Side-chain replacements in a minibinder against a FeoA domain protein

The target is a FeoA domain protein from Coriobacteriales, modelled with this sequence: MPATGAQLPLAMAHEGQAVRVARVSGNTEMRRHLENLGFVEGAEVNVVSQSSSSGTIVKVKGAQLGVDHATCMHVFVC

The starting design is a minibinder of 68 residues: MIAETKNAKELKKVLDRAYKEALPKNKKLVKRFKKNALKTQKEEGGKLLVEVDFDSDGDFVLMIFPLN

Backbone model:
Amino acid sequence: MPATGAQLPLAMAHEGQAVRVARVSGNTEMRRHLENLGFVEGAEVNVVSQSSSSGTIVKVKGAQLGVDHATCMHVFVC
Amino acid sequence: MIAETKNAKELKKVLDRAYKEALPKNKKLVKRFKKNALKTQKEEGGKLLVEVDFDSDGDFVLMIFPLN
């Protein structure tokens, strides 16, 4: 049975949208790093600036983060 | 790299360095982030903690966090 509620990569979220982190993926070091930056399950993420090719700027837990496209594919939101 | 910056000049210096060190694929993101970061610094008017992760694994994240 698939999980309730769609999950999508942060790269697909729209500029100005507020989303919540569902999970992160990647190797152990990547997941730990993303979680240390504030990308933990349930965290609210506000998309400040979105680009289809160069990555995403977000606000999470009072920090502003610029996340490259490849890394954005490792953050899943709902 | 983690740096505490006291003002816009220091912030710009750190982000200009990040731009020079960034892989070509990430330079546009750094430039976009710099513009947003400098706007944030002007609005906050104080110290910002800056983290730039340009790890050899190809992962790239920039962060600013206001300090008081």

The site centres on a target strand running from Ala63 to Val67. The binder's third strand pairs with it, forming backbone hydrogen bonds to target Gln64, Gly66 and the adjoining Asp68. On one side, the binder's second helix covers target Ile57 and the loop containing Ser54 and Gly55. On the other, its second and third strands meet a target helix bearing Met30, His33 and Leu37.

All structures and binding outcomes here are in silico predictions rather than measurements. Each variant is compared with the parent sequence, meaning the best design up to that point.

1. For this binder, changing phenylalanine 33 to tryptophan is predicted to hinder binding severely. In the second helix, Phe33 rests against target Ile57, Gln64, Leu65 and Gly66, whereas the variant cannot be placed on the target with confidence. The larger indole may not fit this space, and Phe33 is retained.

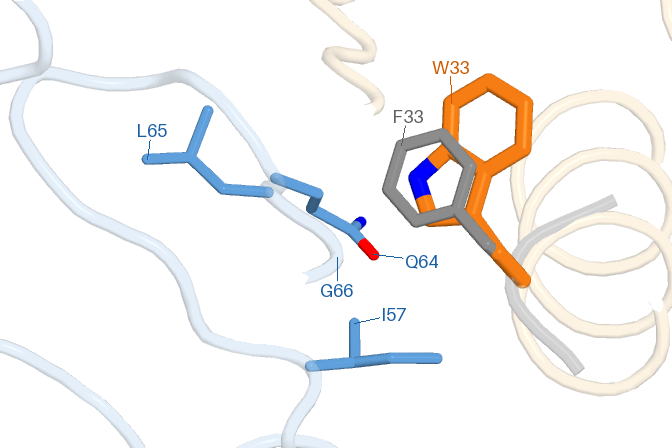
Phenylalanine 33 to tryptophan, with the old side chain in gray, the new one in orange, and target Ile57, Gln64, Leu65 and Gly66 in blue. Throughout, dashed lines are the polar contacts of just the one model drawn; the text goes by what most predictions agree on, which may be fewer bonds.

2. There is reason to expect that changing asparagine 26 to histidine makes binding neither stronger nor weaker. Both side chains only graze target Asp68 from the second helix, which suggests a peripheral position. Asn26 stays.

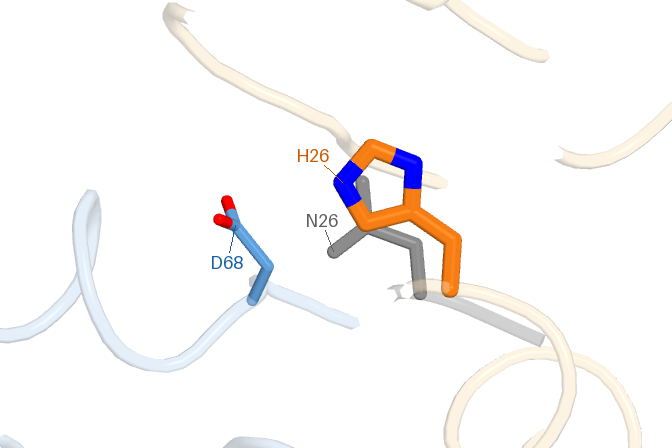
Asparagine 26 to histidine, beside target Asp68.

3. The predicted affinity with methionine 63 changed to alanine roughly equals that of the parent sequence. Met63, in the third strand, lies against target Ala63 and Leu65, while alanine only brushes Leu37, Gln64 and Leu65. The lost packing apparently matters little, but the replacement is not adopted.

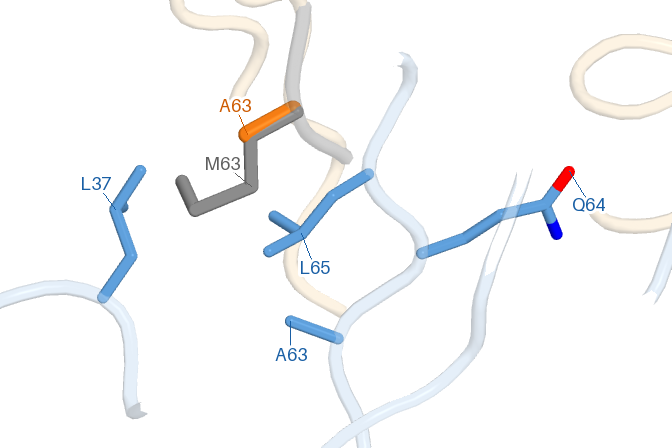
Methionine 63 to alanine, with target Leu37, Ala63, Gln64 and Leu65.

4. Consider phenylalanine 33 to leucine: relative to the parent sequence, the modelled affinity is greatly lowered. Leucine still reaches target Ile57 but gives up Gln64, Leu65 and Gly66, and contacts shift elsewhere. Together with the tryptophan variant, this suggests that the surface needs the size and flat shape of a phenyl ring. Phe33 is kept.

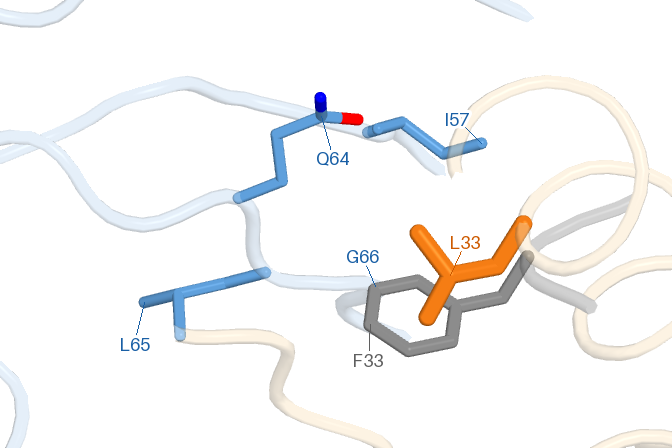
Phenylalanine 33 to leucine, with target Ile57, Gln64, Leu65 and Gly66.

5. Upon changing arginine 32 to glutamate, the complex is predicted to form less readily. From the second helix, Arg32 hydrogen-bonds to target Ser49 and Ser54 and to the backbone of Ser49 and Gly55. Glutamate lacks arginine's donor groups and only skims Ser49 and Ile57, so it probably offers little in exchange for those bonds. Arg32 remains.

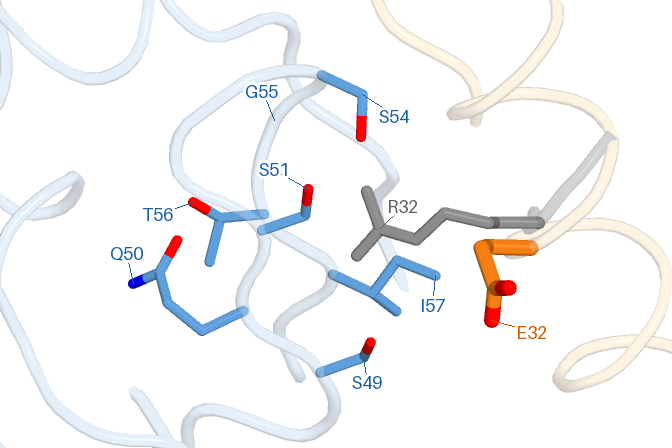
Arginine 32 to glutamate, near target Ser49, Ser54, Gly55 and Ile57.

6. As long as it includes the change of arginine 32 to proline, the binder is expected to fall far short of the parent sequence. The arginine's hydrogen bonds vanish, and proline scarcely reaches target Ile57. Proline also tends to distort helices, which may explain why it fares worse than glutamate. The variant is discarded.

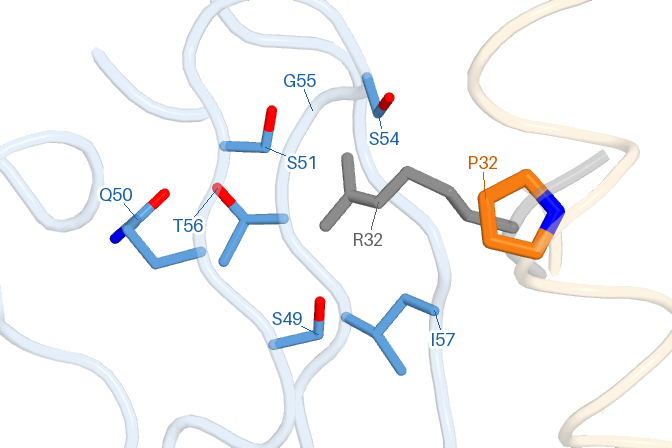
Arginine 32 to proline, near target Ser49, Ser54, Gly55 and Ile57.

7. Changing arginine 32 to threonine hinders the predicted binding. Threonine settles against target Ile57 but makes none of the arginine's hydrogen bonds, and its small nonpolar surface seems insufficient to compensate. The parent sequence is unchanged.

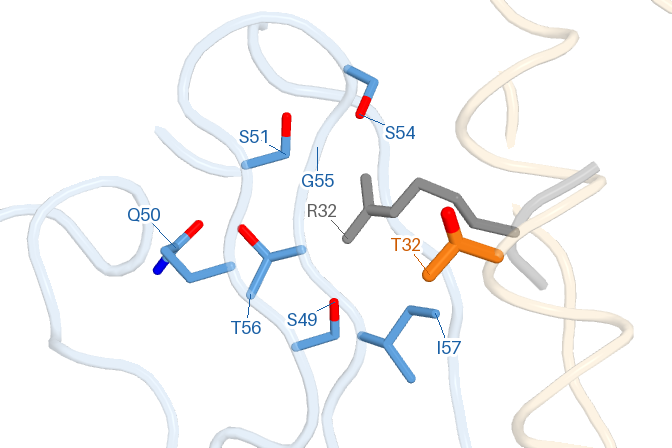
Arginine 32 to threonine, with target Ser49, Ser54, Gly55 and Ile57.

8. There is reason to expect that changing aspartate 53 to phenylalanine makes binding much stronger. Asp53, in the second strand, touches and hydrogen-bonds to target His33, whereas the ring spreads across Glu29, Met30 and His33. Binder Glu51 now bonds to target His33, binder Asp55 to target Asn27, and binder Arg32 to the backbone of target Ser54, although some packing is lost elsewhere. Covering the target helix with a broad nonpolar group plausibly drives the gain. This variant becomes the parent sequence.

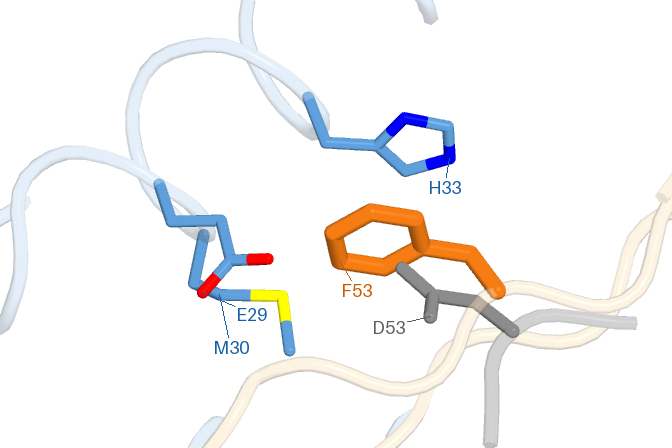
Aspartate 53 to phenylalanine, with target Glu29, Met30 and His33.

9. The computed affinity with arginine 32 changed to histidine trails that of the new parent sequence. Histidine leans on target Ile57 and forfeits the bonds to Ser49, Ser54 and Gly55. Like threonine, it may be too short to bridge that loop and too polar to compensate through packing. Arg32 is kept.

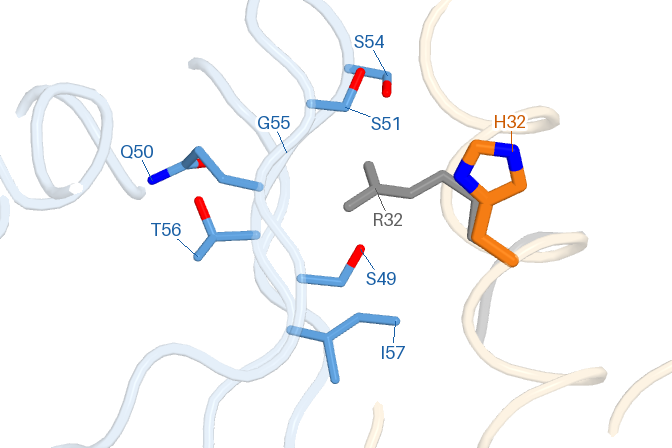
Arginine 32 to histidine, near target Ser49, Ser54, Gly55 and Ile57.

10. Consider phenylalanine 60 to methionine: relative to the parent sequence, the predicted affinity is raised. This third-strand residue keeps its backbone hydrogen bonds to target Asp68, but no longer presses against it. A flexible chain may be easier to accommodate beside a carboxylate than a rigid ring, although no new contact explains the gain. Met60 is carried forward with Phe53.

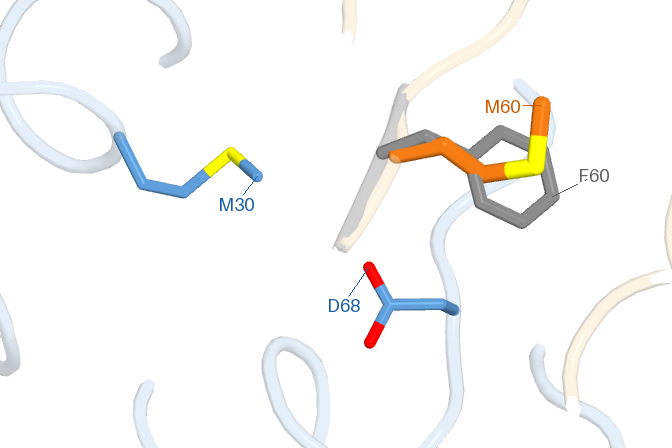
Phenylalanine 60 to methionine, with target Met30 and Asp68.

11. Upon changing lysine 28 to valine, the complex is expected to form about as readily. Either residue meets target Ser54 from the second helix, so the length and charge of lysine appear dispensable. Lys28 stays.

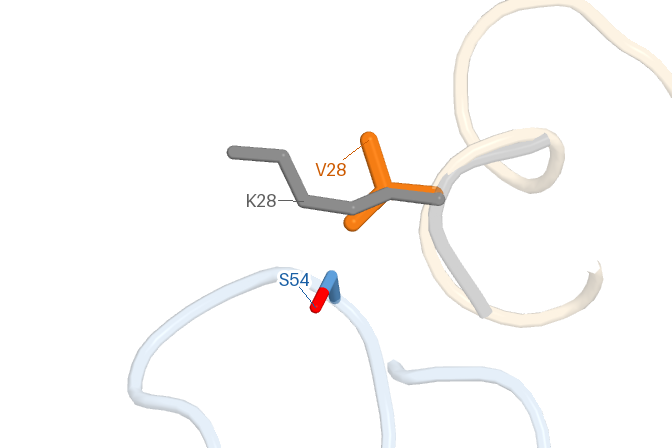
Lysine 28 to valine, beside target Ser54.

12. With arginine 32 changed to isoleucine, the binder is predicted to track the parent sequence closely. The bonds to target Ser49, Ser54 and Gly55 give way to packing against Ile57, which binder Asn36 now also touches. Threonine and histidine reach Ile57 too, so the greater hydrophobicity of isoleucine may be what offsets the loss, although those variants have earlier parent sequences. Arg32 is retained.

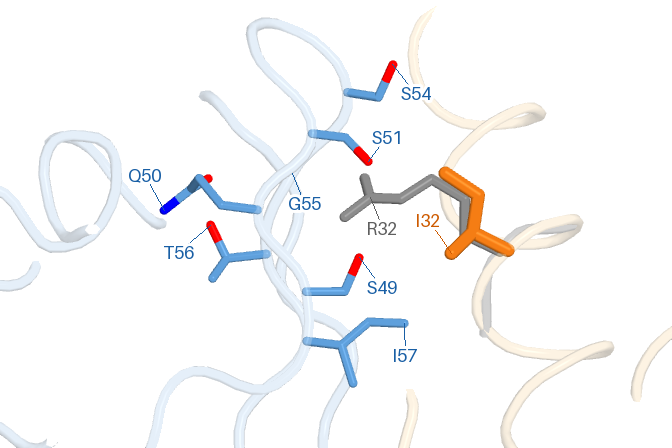
Arginine 32 to isoleucine, with target Ser49, Ser54, Gly55 and Ile57.

13. For this binder, changing methionine 63 to tyrosine is predicted to be neutral for binding. Tyrosine preserves the contacts with target Ala63 and Leu65 and extends to Leu37. The added contact brings no evident benefit, and Met63 remains.

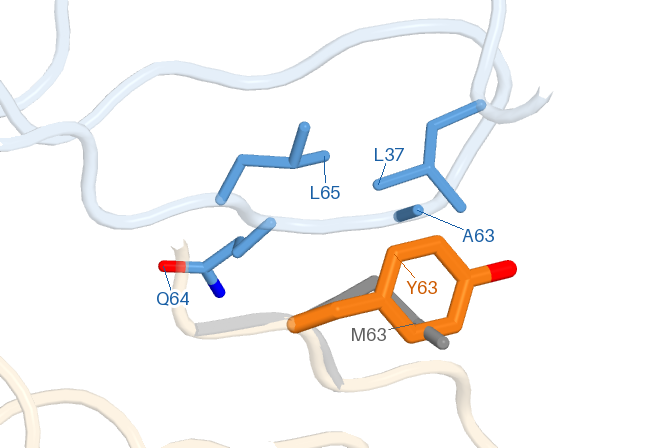
Methionine 63 to tyrosine, with target Leu37, Ala63, Gln64 and Leu65.

14. Changing lysine 28 to glutamate can be expected to leave binding about as strong as before. The contact with target Ser54 survives the charge reversal, as seems reasonable opposite an uncharged residue. The replacement is not carried forward.

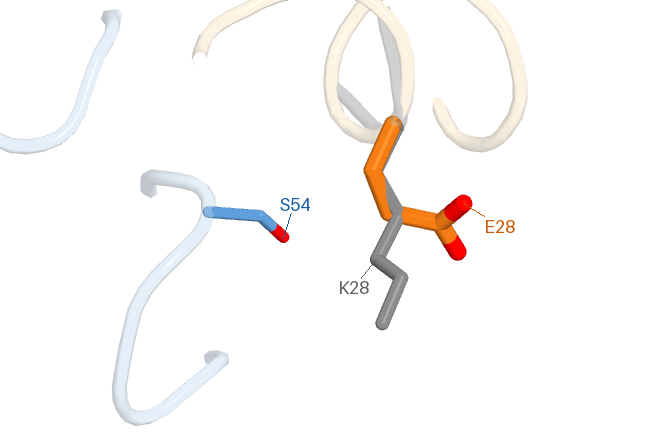
Lysine 28 to glutamate, beside target Ser54.

15. The modelled affinity with leucine 62 changed to tyrosine falls below that of the parent sequence. This third-strand residue keeps its backbone pairing with target Gly66, now also lies against it, and adds a hydrogen bond to Gln64. However, binder Leu29, Arg32 and Val61 lose contacts with target Gly55, the Ser54 backbone and Leu65, respectively. The ring may crowd its neighbours, and Leu62 is kept.

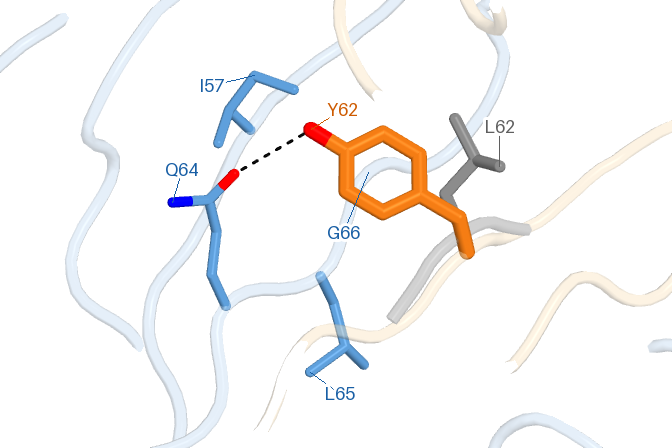
Leucine 62 to tyrosine, with target Ile57, Gln64, Leu65 and Gly66.

16. Consider methionine 63 to glutamine: the computed affinity is neither appreciably raised nor lowered. Glutamine lies against target Ala63 and Leu65 much as methionine does, suggesting that this position tolerates polarity as well as changes in size. The parent sequence stands.

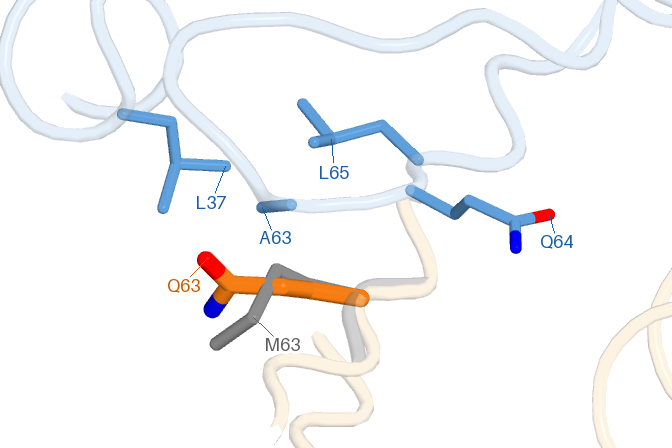
Methionine 63 to glutamine, with target Leu37, Ala63, Gln64 and Leu65.

17. Upon changing phenylalanine 65 to methionine, the modelled complex forms about as readily. Phe65, towards the end of the third strand, covers target Gly62 and Ala63, while methionine reaches only Ala63. The Gly62 contact seems to contribute little. Phe65 stays.

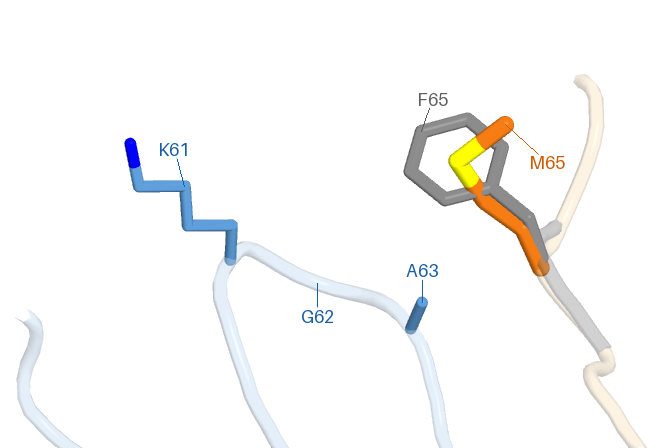
Phenylalanine 65 to methionine, with target Lys61, Gly62 and Ala63.

18. As long as it includes the change of leucine 62 to phenylalanine, the binder is expected to underperform the parent sequence. The backbone bond to target Gly66 persists and the ring adds packing there, but binder Phe33 loses target Gln64 and binder Val61 loses target Leu65. As with tyrosine, aromatic bulk appears to disturb the surrounding fit. Leu62 is retained.

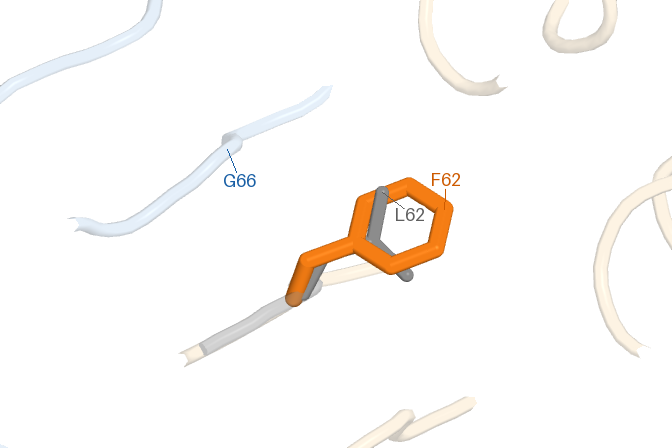
Leucine 62 to phenylalanine, beside target Gly66.

The best design overall is variant 10, which combines aspartate 53 to phenylalanine with phenylalanine 60 to methionine. Its interface is modelled with confidence, and it is predicted to bind far better than the starting design. Its sequence is: MIAETKNAKELKKVLDRAYKEALPKNKKLVKRFKKNALKTQKEEGGKLLVEVFFDSDGDMVLMIFPLN

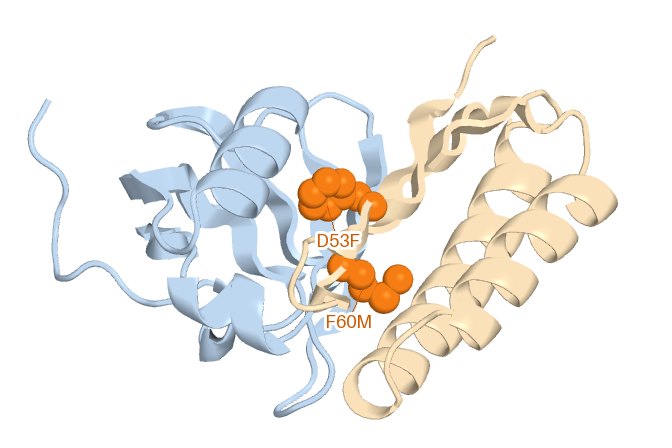
The final complex, with the target in pale blue, the binder in pale orange, and the replaced side chains Phe53 and Met60 as orange spheres.

Against this target, the predictions favor a binder that pairs with the target strand through the backbone of its residues 60, 62 and 64, with well-fitted side chains on either flank. Phenylalanine is preferred to both leucine and tryptophan at binder position 33, over target Ile57 and the strand. At position 53, phenylalanine lying across target Glu29, Met30 and His33 gives the largest predicted gain, and at position 60 methionine is preferred to phenylalanine. Position 32 is served about equally by arginine, which bonds to the target's serine-rich loop, and by isoleucine, which rests on target Ile57.

Binder positions 26, 28, 63 and 65 tolerate the replacements examined. The predictions disfavor aromatic rings at position 62, even though they add local contacts, and at position 32 they disfavor glutamate, threonine, histidine and especially proline.